The starting design was an 80-residue helical minibinder set against a largely helical patch of bacterial phosphoribosyl-ATP pyrophosphatase.

Target sequence: MTEQNHILDAVYGVILARKATQTENSYTASLMRKGLDSVLKKVGEEATELVIAGKGGVADEVVYEAADLFFHTLLLLSYQDIPLERVYTELRRRFGISGIDEKNSRTT

Starting design: SAARREAASERRVFRQMLREFRQARRENPHDAEGGERALREIVERTLRENPLSPLIRPLFELQLALYLADHRSEVAAAAQ

Folding the sequences together gives this model.
């Protein structure tokens, strides 16, 4: 659904806004003020949590940790001024979906 | 299942290690060498005292490396 794809862009937009305002009580701003290594550390933490969740095989735990990993990946992209659209473009390139509606590619 | 119980145990161990890491960082905010020593000791004890699967054990070592890098950067920034 279009709104579900929109949620990732909305989360990225919130992260950008918090980065720009340097909101003192924001987790996002606080982590970014600590620097790149602090952001990378969180990505590593959440990746490890997701691996453990996957080993355990409980769907809700996997979903929780996947969402956490994705959030911190978006935070890293924002920290380094990398537009989220570039990730979409790379994925389309890998699957041969340059300018093609993703709905039409589901049968591949 | 055995895999589910093992994963639950490994998650508990990992989260405890992270809590100890954070405490060690709070106790050594300006001491690069002391903080690094504390972080290494935590991992060494964690790995010694807890059976971890071959898949998971290297991830704990990776997390140590990330925390060491973060600690060095934070101490360096505070010195400016």
């Amino acid at each position: 659904m279009t709104e579900q794809n929109h949620i990732l862009d909305a989360v990225y937009g919130v992260i950008l806004a918090r980065k720009a305002t340097q909101t003192e009580n924001s987790y996002t701003a606080s982590l970014m003020r600590k620097g790149l290594d602090s952001v990378l550390k969180k990505v590593g933490e959440e990746a490890t949590e997701l691996v453990i969740a996957g080993k355990g095989g409980v769907a809700d735990e996997v979903v929780y940790e996947a969402a956490d990993l994705f959030f911190h990946t978006l935070l890293l992209l924002s920290y380094q001024d990398i537009p989220l659209e570039r990730v979409y473009t790379e994925l389309r390139r890998r699957f041969g979906i340059s300018g093609i509606d993703e709905k039409n590619s589901r049968t591949t | 299942s055995a895999a589910r119980r093992e994963a639950a145990s490994e998650r508990r161990v990992f989260r405890q290690m992270l809590r100890e890491f954070r405490q060690a960082r709070r106790e050594n905010p300006h001491d690069a060498e002391g903080g690094e020593r504390a972080l290494r000791e935590i991992v060494e004890r964690t790995l010694r005292e807890n059976p971890l699967s071959p898949l998971i054990r290297p991830l704990f070592e990776l997390q140590l490396a990330l925390y060491l890098a973060d600690h060095r950067s934070e101490v360096a920034a505070a010195a400016q």

Every structure and every effect on binding described here was predicted by computation, not measured.

The binder lay on the target with its first and third helices. At one end, its Glu6, Ala7, Glu10, Ser53 and Ile56 surrounded target Lys55. In the middle, binder Phe14, Leu55 and Leu59 covered target Thr48, Val51 and Ile52, while binder Arg11 and Arg15 paired with nearby glutamates. Farther along, the third helix met target Lys41, Ser38 and Asp37.

Round 1 tried S53N in a binder loop, where the serine hydrogen-bonded to target Lys55. The variant was expected to be a far weaker binder, so the start remained the running best. It could not be placed reliably on the target, which left no contacts to explain the result.

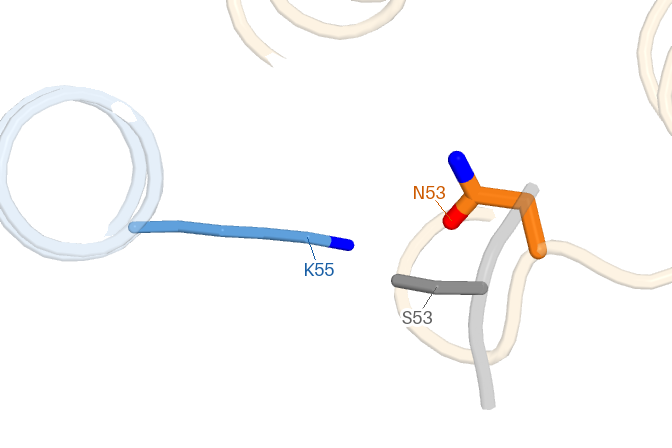
S53N beside target Lys55, with the variant laid onto the earlier pose, the old side chain gray, the new one orange and the target residue blue. Here and below, any dashes link polar atoms that lie close in one sampled model; the text goes by what most predictions agree on, which may be fewer bonds.

Round 2 combined R15N+Q63N. Arg15, on the first helix, formed salt bridges with target Glu49 and Glu65; Gln63, on the third, hydrogen-bonded to the backbone of target Lys41 and Glu45. Expected to be a stronger binder, this design became the running best. Asn15 only grazed Glu49, while Asn63 hydrogen-bonded to target Thr48. Binder Leu66 also reached target Gly44, and binder Glu74 bonded to target Ser38. The shorter amide may have let the third helix sit closer, though neither replacement was tested alone.

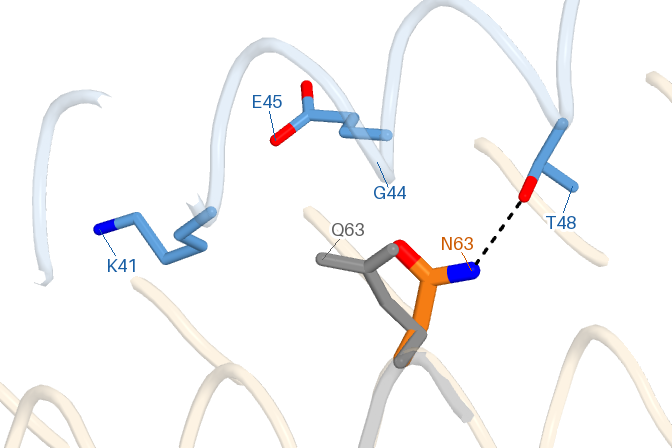
Q63N with target Lys41, Gly44, Glu45 and Thr48.

Round 3 made E74Q toward the end of the third helix, where the glutamate rested on target Lys34 and hydrogen-bonded to Ser38. The prediction was for a stronger binder, and the replacement was carried forward. Gln74 made only slight contact with either residue, so the contacts did not explain the gain. Removing a negative charge in the neighbourhood of target Asp37 may have helped.

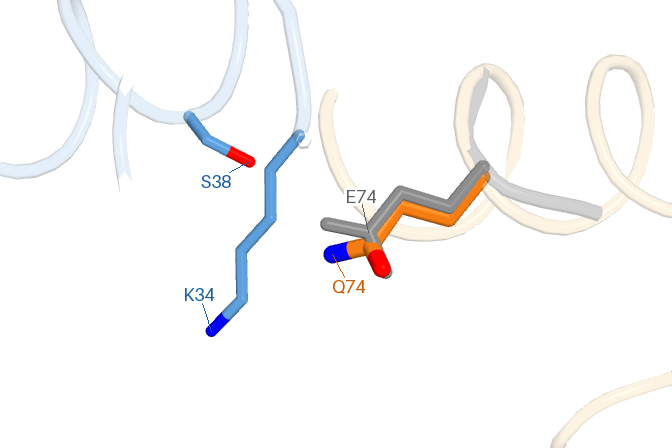
E74Q with target Lys34 and Ser38.

In round 4, Y67T replaced a third-helix tyrosine that lay against target Lys41 and hydrogen-bonded to Glu45. The result was expected to be a stronger binder and took over as the running best. Thr67 scarcely reached Lys41. Binder Asn15 gained a hydrogen bond to target Glu49 and binder Leu55 met target Lys55, although some packing was lost elsewhere and binder Arg25 approached the like-charged Lys41. Removing the bulky ring perhaps allowed the whole binder to settle differently.

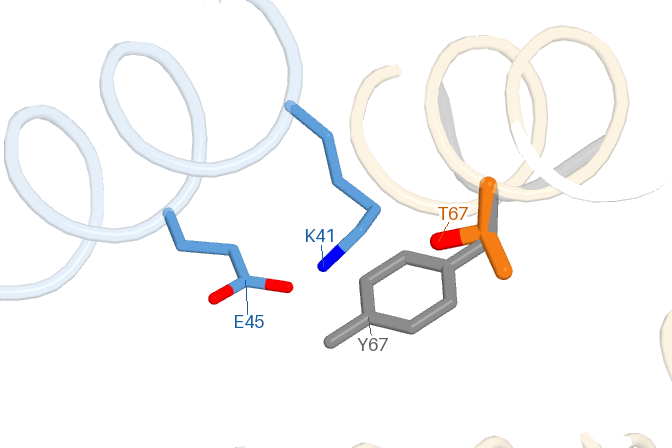
Y67T with target Lys41 and Glu45.

Round 5 paired F14L+D70Q. Phe14 covered target Thr48, Glu49 and Ile52, while Asp70 sat against target Asp37, Ser38 and Lys41, hydrogen-bonding to the serine's backbone and side chain. A much weaker binder was expected, and the pair was dropped. Leu14 kept the ring's partners, but Gln70 lost the backbone bond and the Asp37 contact, and several hydrogen bonds disappeared elsewhere. Either thinner hydrophobic cover or an overlong side chain at position 70 could have been responsible.

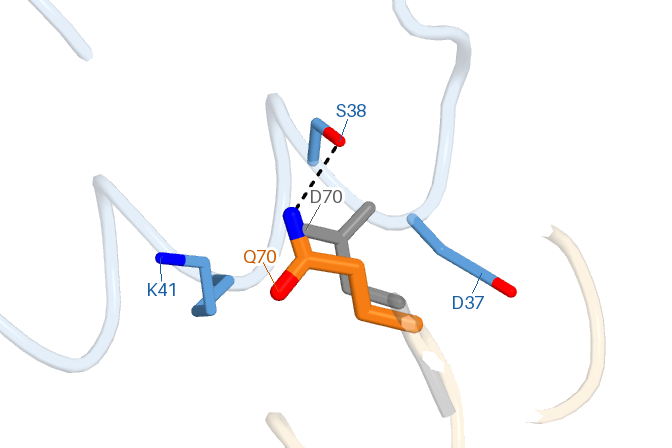
D70Q with target Asp37, Ser38 and Lys41.

Round 6 tested R11F on the first helix, where the arginine now formed salt bridges with target Glu49 and Glu61. This variant was expected to bind far more weakly than the running best. Phe11 lay against target Glu49 and Ile52, but that packing probably could not make up for the loss of a positive charge beside the acidic patch.

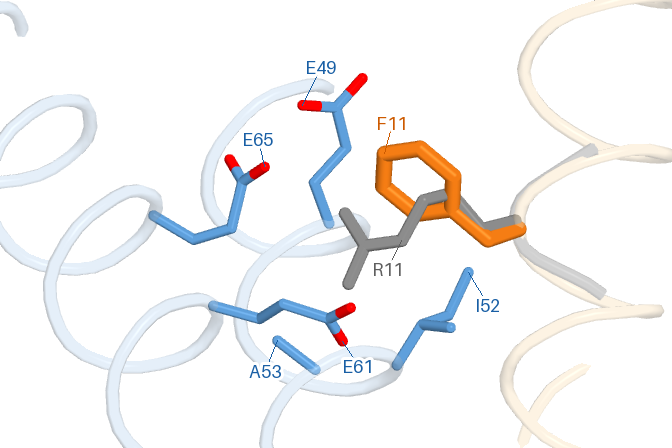
R11F among target Glu49, Ile52, Ala53, Glu61 and Glu65.

Round 7 introduced E10L+T67D. Glu10 held a salt bridge to target Lys55, and Thr67 just brushed target Lys41. Together the replacements were expected to give a much weaker binder. Leu10 packed against target Ile52 and Lys55, but binder Glu6, Ala7 and Ser53 all lost their interactions with that lysine. Asp67 gained a salt bridge to Lys41 while sitting close to the negative target Glu45. Both the disturbed lysine site and the charge repulsion were plausible causes.

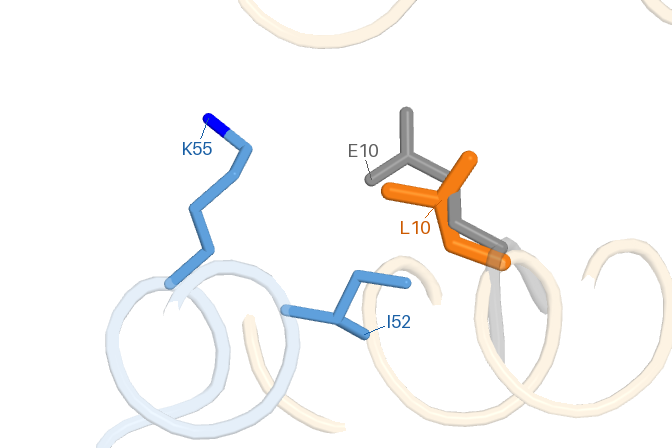
E10L with target Ile52 and Lys55.

Round 8 turned to N63Y, replacing the asparagine that hydrogen-bonded to target Thr48 and the backbone of Glu45. The expectation was a far weaker binder. No dependable pose emerged, so it could only be supposed that the ring was too large for a spot where the helices ran close together.

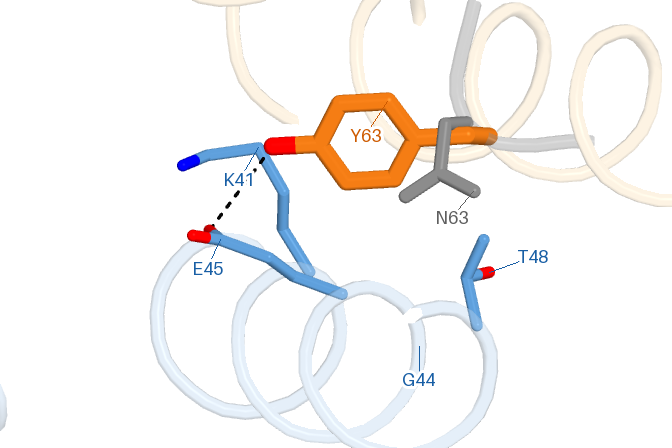
N63Y with target Lys41, Gly44, Glu45 and Thr48.

In round 9, L18P changed a first-helix leucine that leaned on target Glu45. Binding was predicted to be much weaker. Pro18 held no consistent contact, binder Asn15 lost its bond to target Glu49, and binder Leu55 and Ile56 came away from target Lys55. Proline lacks the backbone hydrogen that a helix needs, so a distorted helix may have spread the damage.

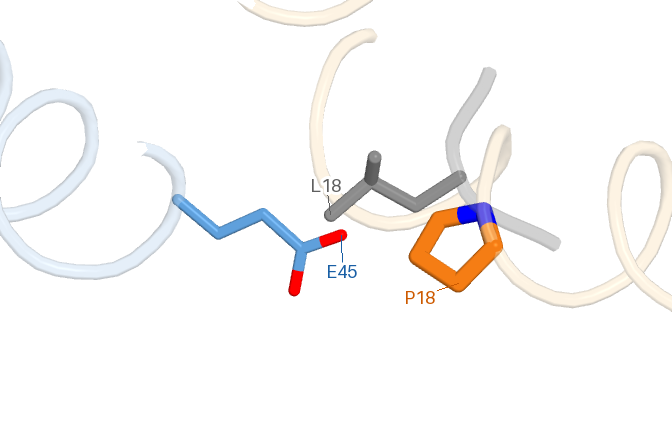
L18P with target Glu45.

Round 10 applied L55V+D70P. The binder's loop residue Leu55 touched target Val51 and Lys55, and its Asp70 bonded to target Ser38 between Asp37 and Lys41. This design was expected to be a far weaker binder. Val55 no longer reached Val51, Pro70 touched only Asp37, and binder Ser73 lost its hold on that aspartate. Shorter hydrophobic reach, missing hydrogen bonds and a bent third helix could each have contributed.

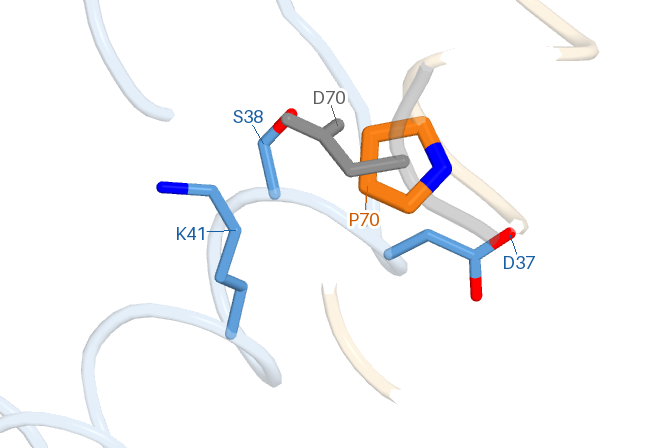
D70P with target Asp37, Ser38 and Lys41.

Round 11 altered the first helix with A7G+F14M. Ala7 rested on target Lys55, and Phe14 spanned target Thr48, Glu49 and Ile52. A large loss of binding strength was expected. Gly7 left the lysine and only skimmed target Ile52 and Gly56. Met14 kept Thr48 and Ile52 but lost Glu49, whose hydrogen bond to binder Asn15 also went. Glycine may have loosened the helix, and flexible methionine may have been a poor substitute for a flat ring; the effects were not separable.

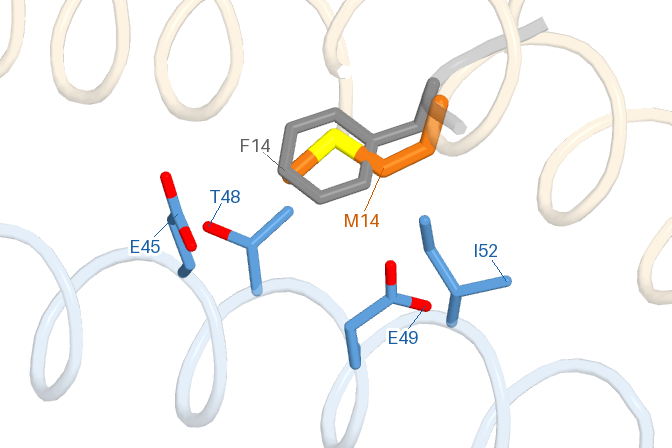
F14M with target Glu45, Thr48, Glu49 and Ile52.

Round 12 tried A7L alone, enlarging the side chain that sat against target Lys55. The variant was expected to be a much weaker binder. Leu7 found no stable partner, binder Arg4 left target Val58, and binder Ser53 lost its bond to Lys55. The position seemed to have room for a methyl group and little more.

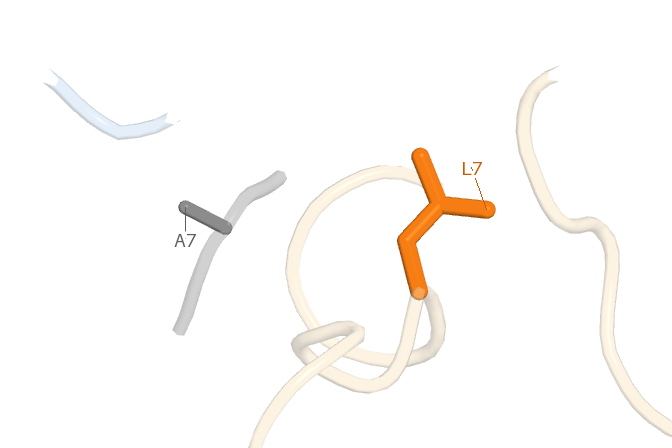
A7L, with the old binder laid onto the new pose and no target residue near enough to be drawn.

Round 13 examined N63H, at the asparagine linking the third helix to target Thr48 and the Glu45 backbone. Histidine was predicted to make the binder far weaker. It packed against target Lys41 and Glu45 without either hydrogen bond, and binder Asn15 lost its bond to target Glu49. Taken with the glutamine and tyrosine versions, this suggested that the site preferred a short polar side chain.

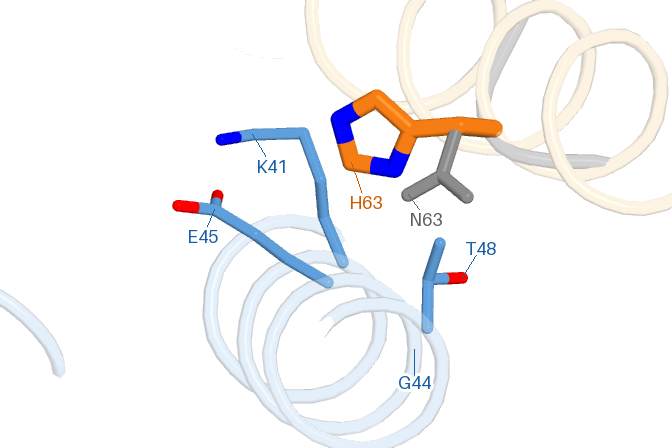
N63H with target Lys41, Gly44, Glu45 and Thr48.

In round 14, R11K exchanged the arginine that bridged target Glu49 and Glu61. Expected binding strength was about the same, and the running best kept arginine. Lys11 formed salt bridges with target Glu49 and Glu65. Set beside the phenylalanine result, this implied that positive charge mattered more than exactly which glutamates were engaged.

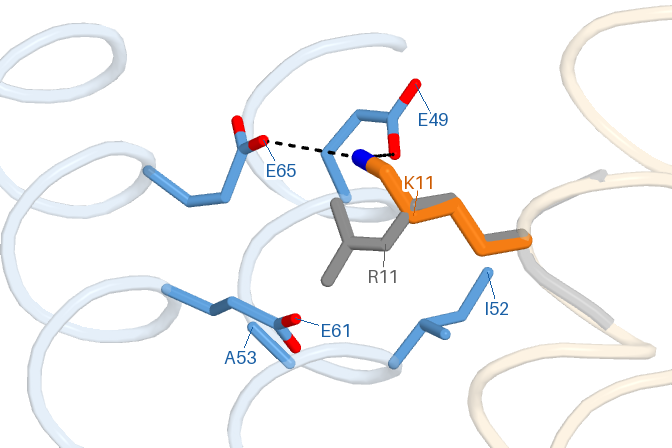
R11K among target Glu49, Ile52, Ala53, Glu61 and Glu65.

Round 15 made E10R at the first-helix glutamate paired with target Lys55. A far weaker binder was expected. Arg10 made only glancing contact with target Ile52, and binder Glu6, Ala7 and Ser53 lost their interactions with Lys55, as in round 7. The repeated pattern suggested that Glu10 held the lysine in place for its other partners.

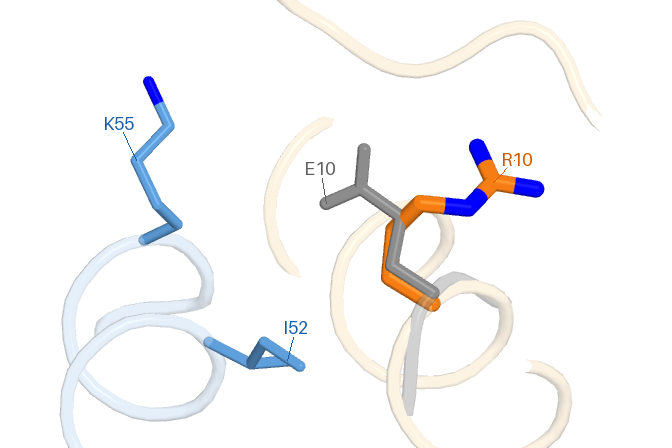
E10R with target Ile52 and Lys55.

Round 16 tested R25M on the first helix, where the arginine stood near the positive target Lys41. The variant was expected to be neither appreciably stronger nor weaker, and was not carried forward. Met25 hardly touched the lysine, which gained a salt bridge to binder Asp70. The repulsion had perhaps cost little, since long, flexible side chains can turn toward solvent.

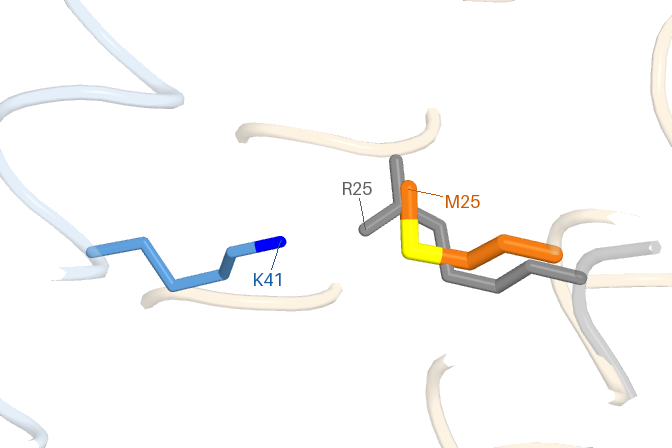
R25M with target Lys41.

Round 17 placed L59Q+A69S on the third helix. Leu59 covered target Thr48 and Val51, while Ala69 was only just in reach of target Asp37. The pair was expected to yield a much weaker binder. Ser69 added a hydrogen bond to Asp37, but Gln59 lost Val51, and binder Leu55 and Ile56 slipped off target Lys55. A polar amide in the hydrophobic patch was a likely cost, though its effect was not isolated.

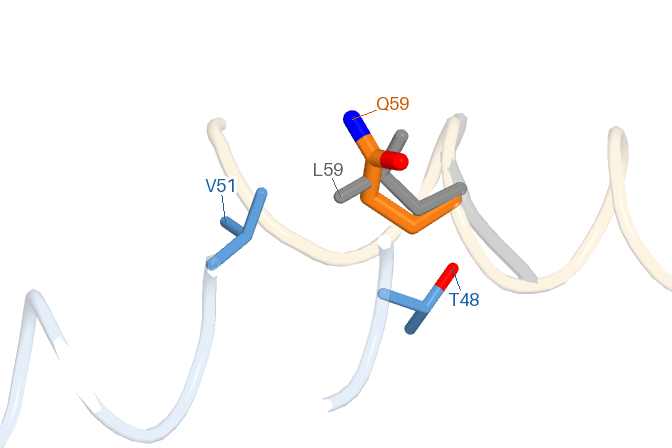
L59Q with target Thr48 and Val51.

The best design overall was that of round 4, carrying R15N+Q63N+Y67T+E74Q. It was expected to be a far stronger binder than the start, and its interface was predicted with confidence. In that model, binder Gln74 hydrogen-bonded to target Ser38 and the backbone of Lys34.

Final design: SAARREAASERRVFNQMLREFRQARRENPHDAEGGERALREIVERTLRENPLSPLIRPLFELNLALTLADHRSQVAAAAQ

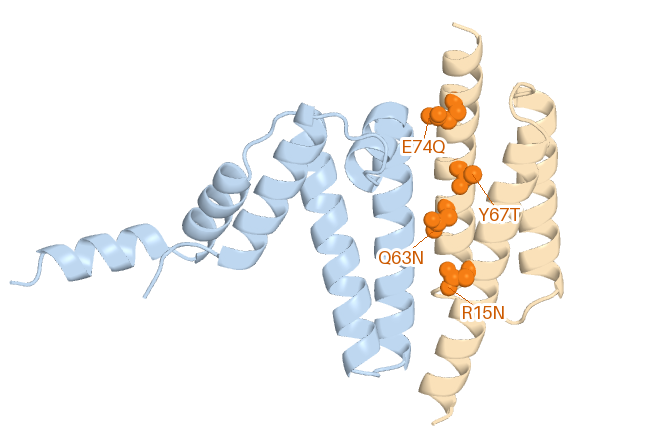
The final complex, with the target pale blue, the binder pale orange and the side chains that differ from the start shown as orange spheres.

For this target, the predictions favored a binder that enclosed target Lys55 with an acidic Glu10, a small Ala7 and a hydrogen-bonding Ser53, and that offered arginine or lysine at position 11 to the glutamates around target Glu49. They favored hydrophobic cover over target Thr48, Val51 and Ile52 from binder Phe14, Leu55 and Leu59, although those positions were changed only in paired replacements. Along the third helix, the preferred combination was compact and polar: Asn63 toward target Thr48, threonine over tyrosine at 67, Asp70 at target Ser38, and neutral glutamine over glutamate at 74. The choices to avoid in the binder were rings at 63, bulk at 7, asparagine at 53, loss of the charge at 10 or 11, and proline within either contacting helix.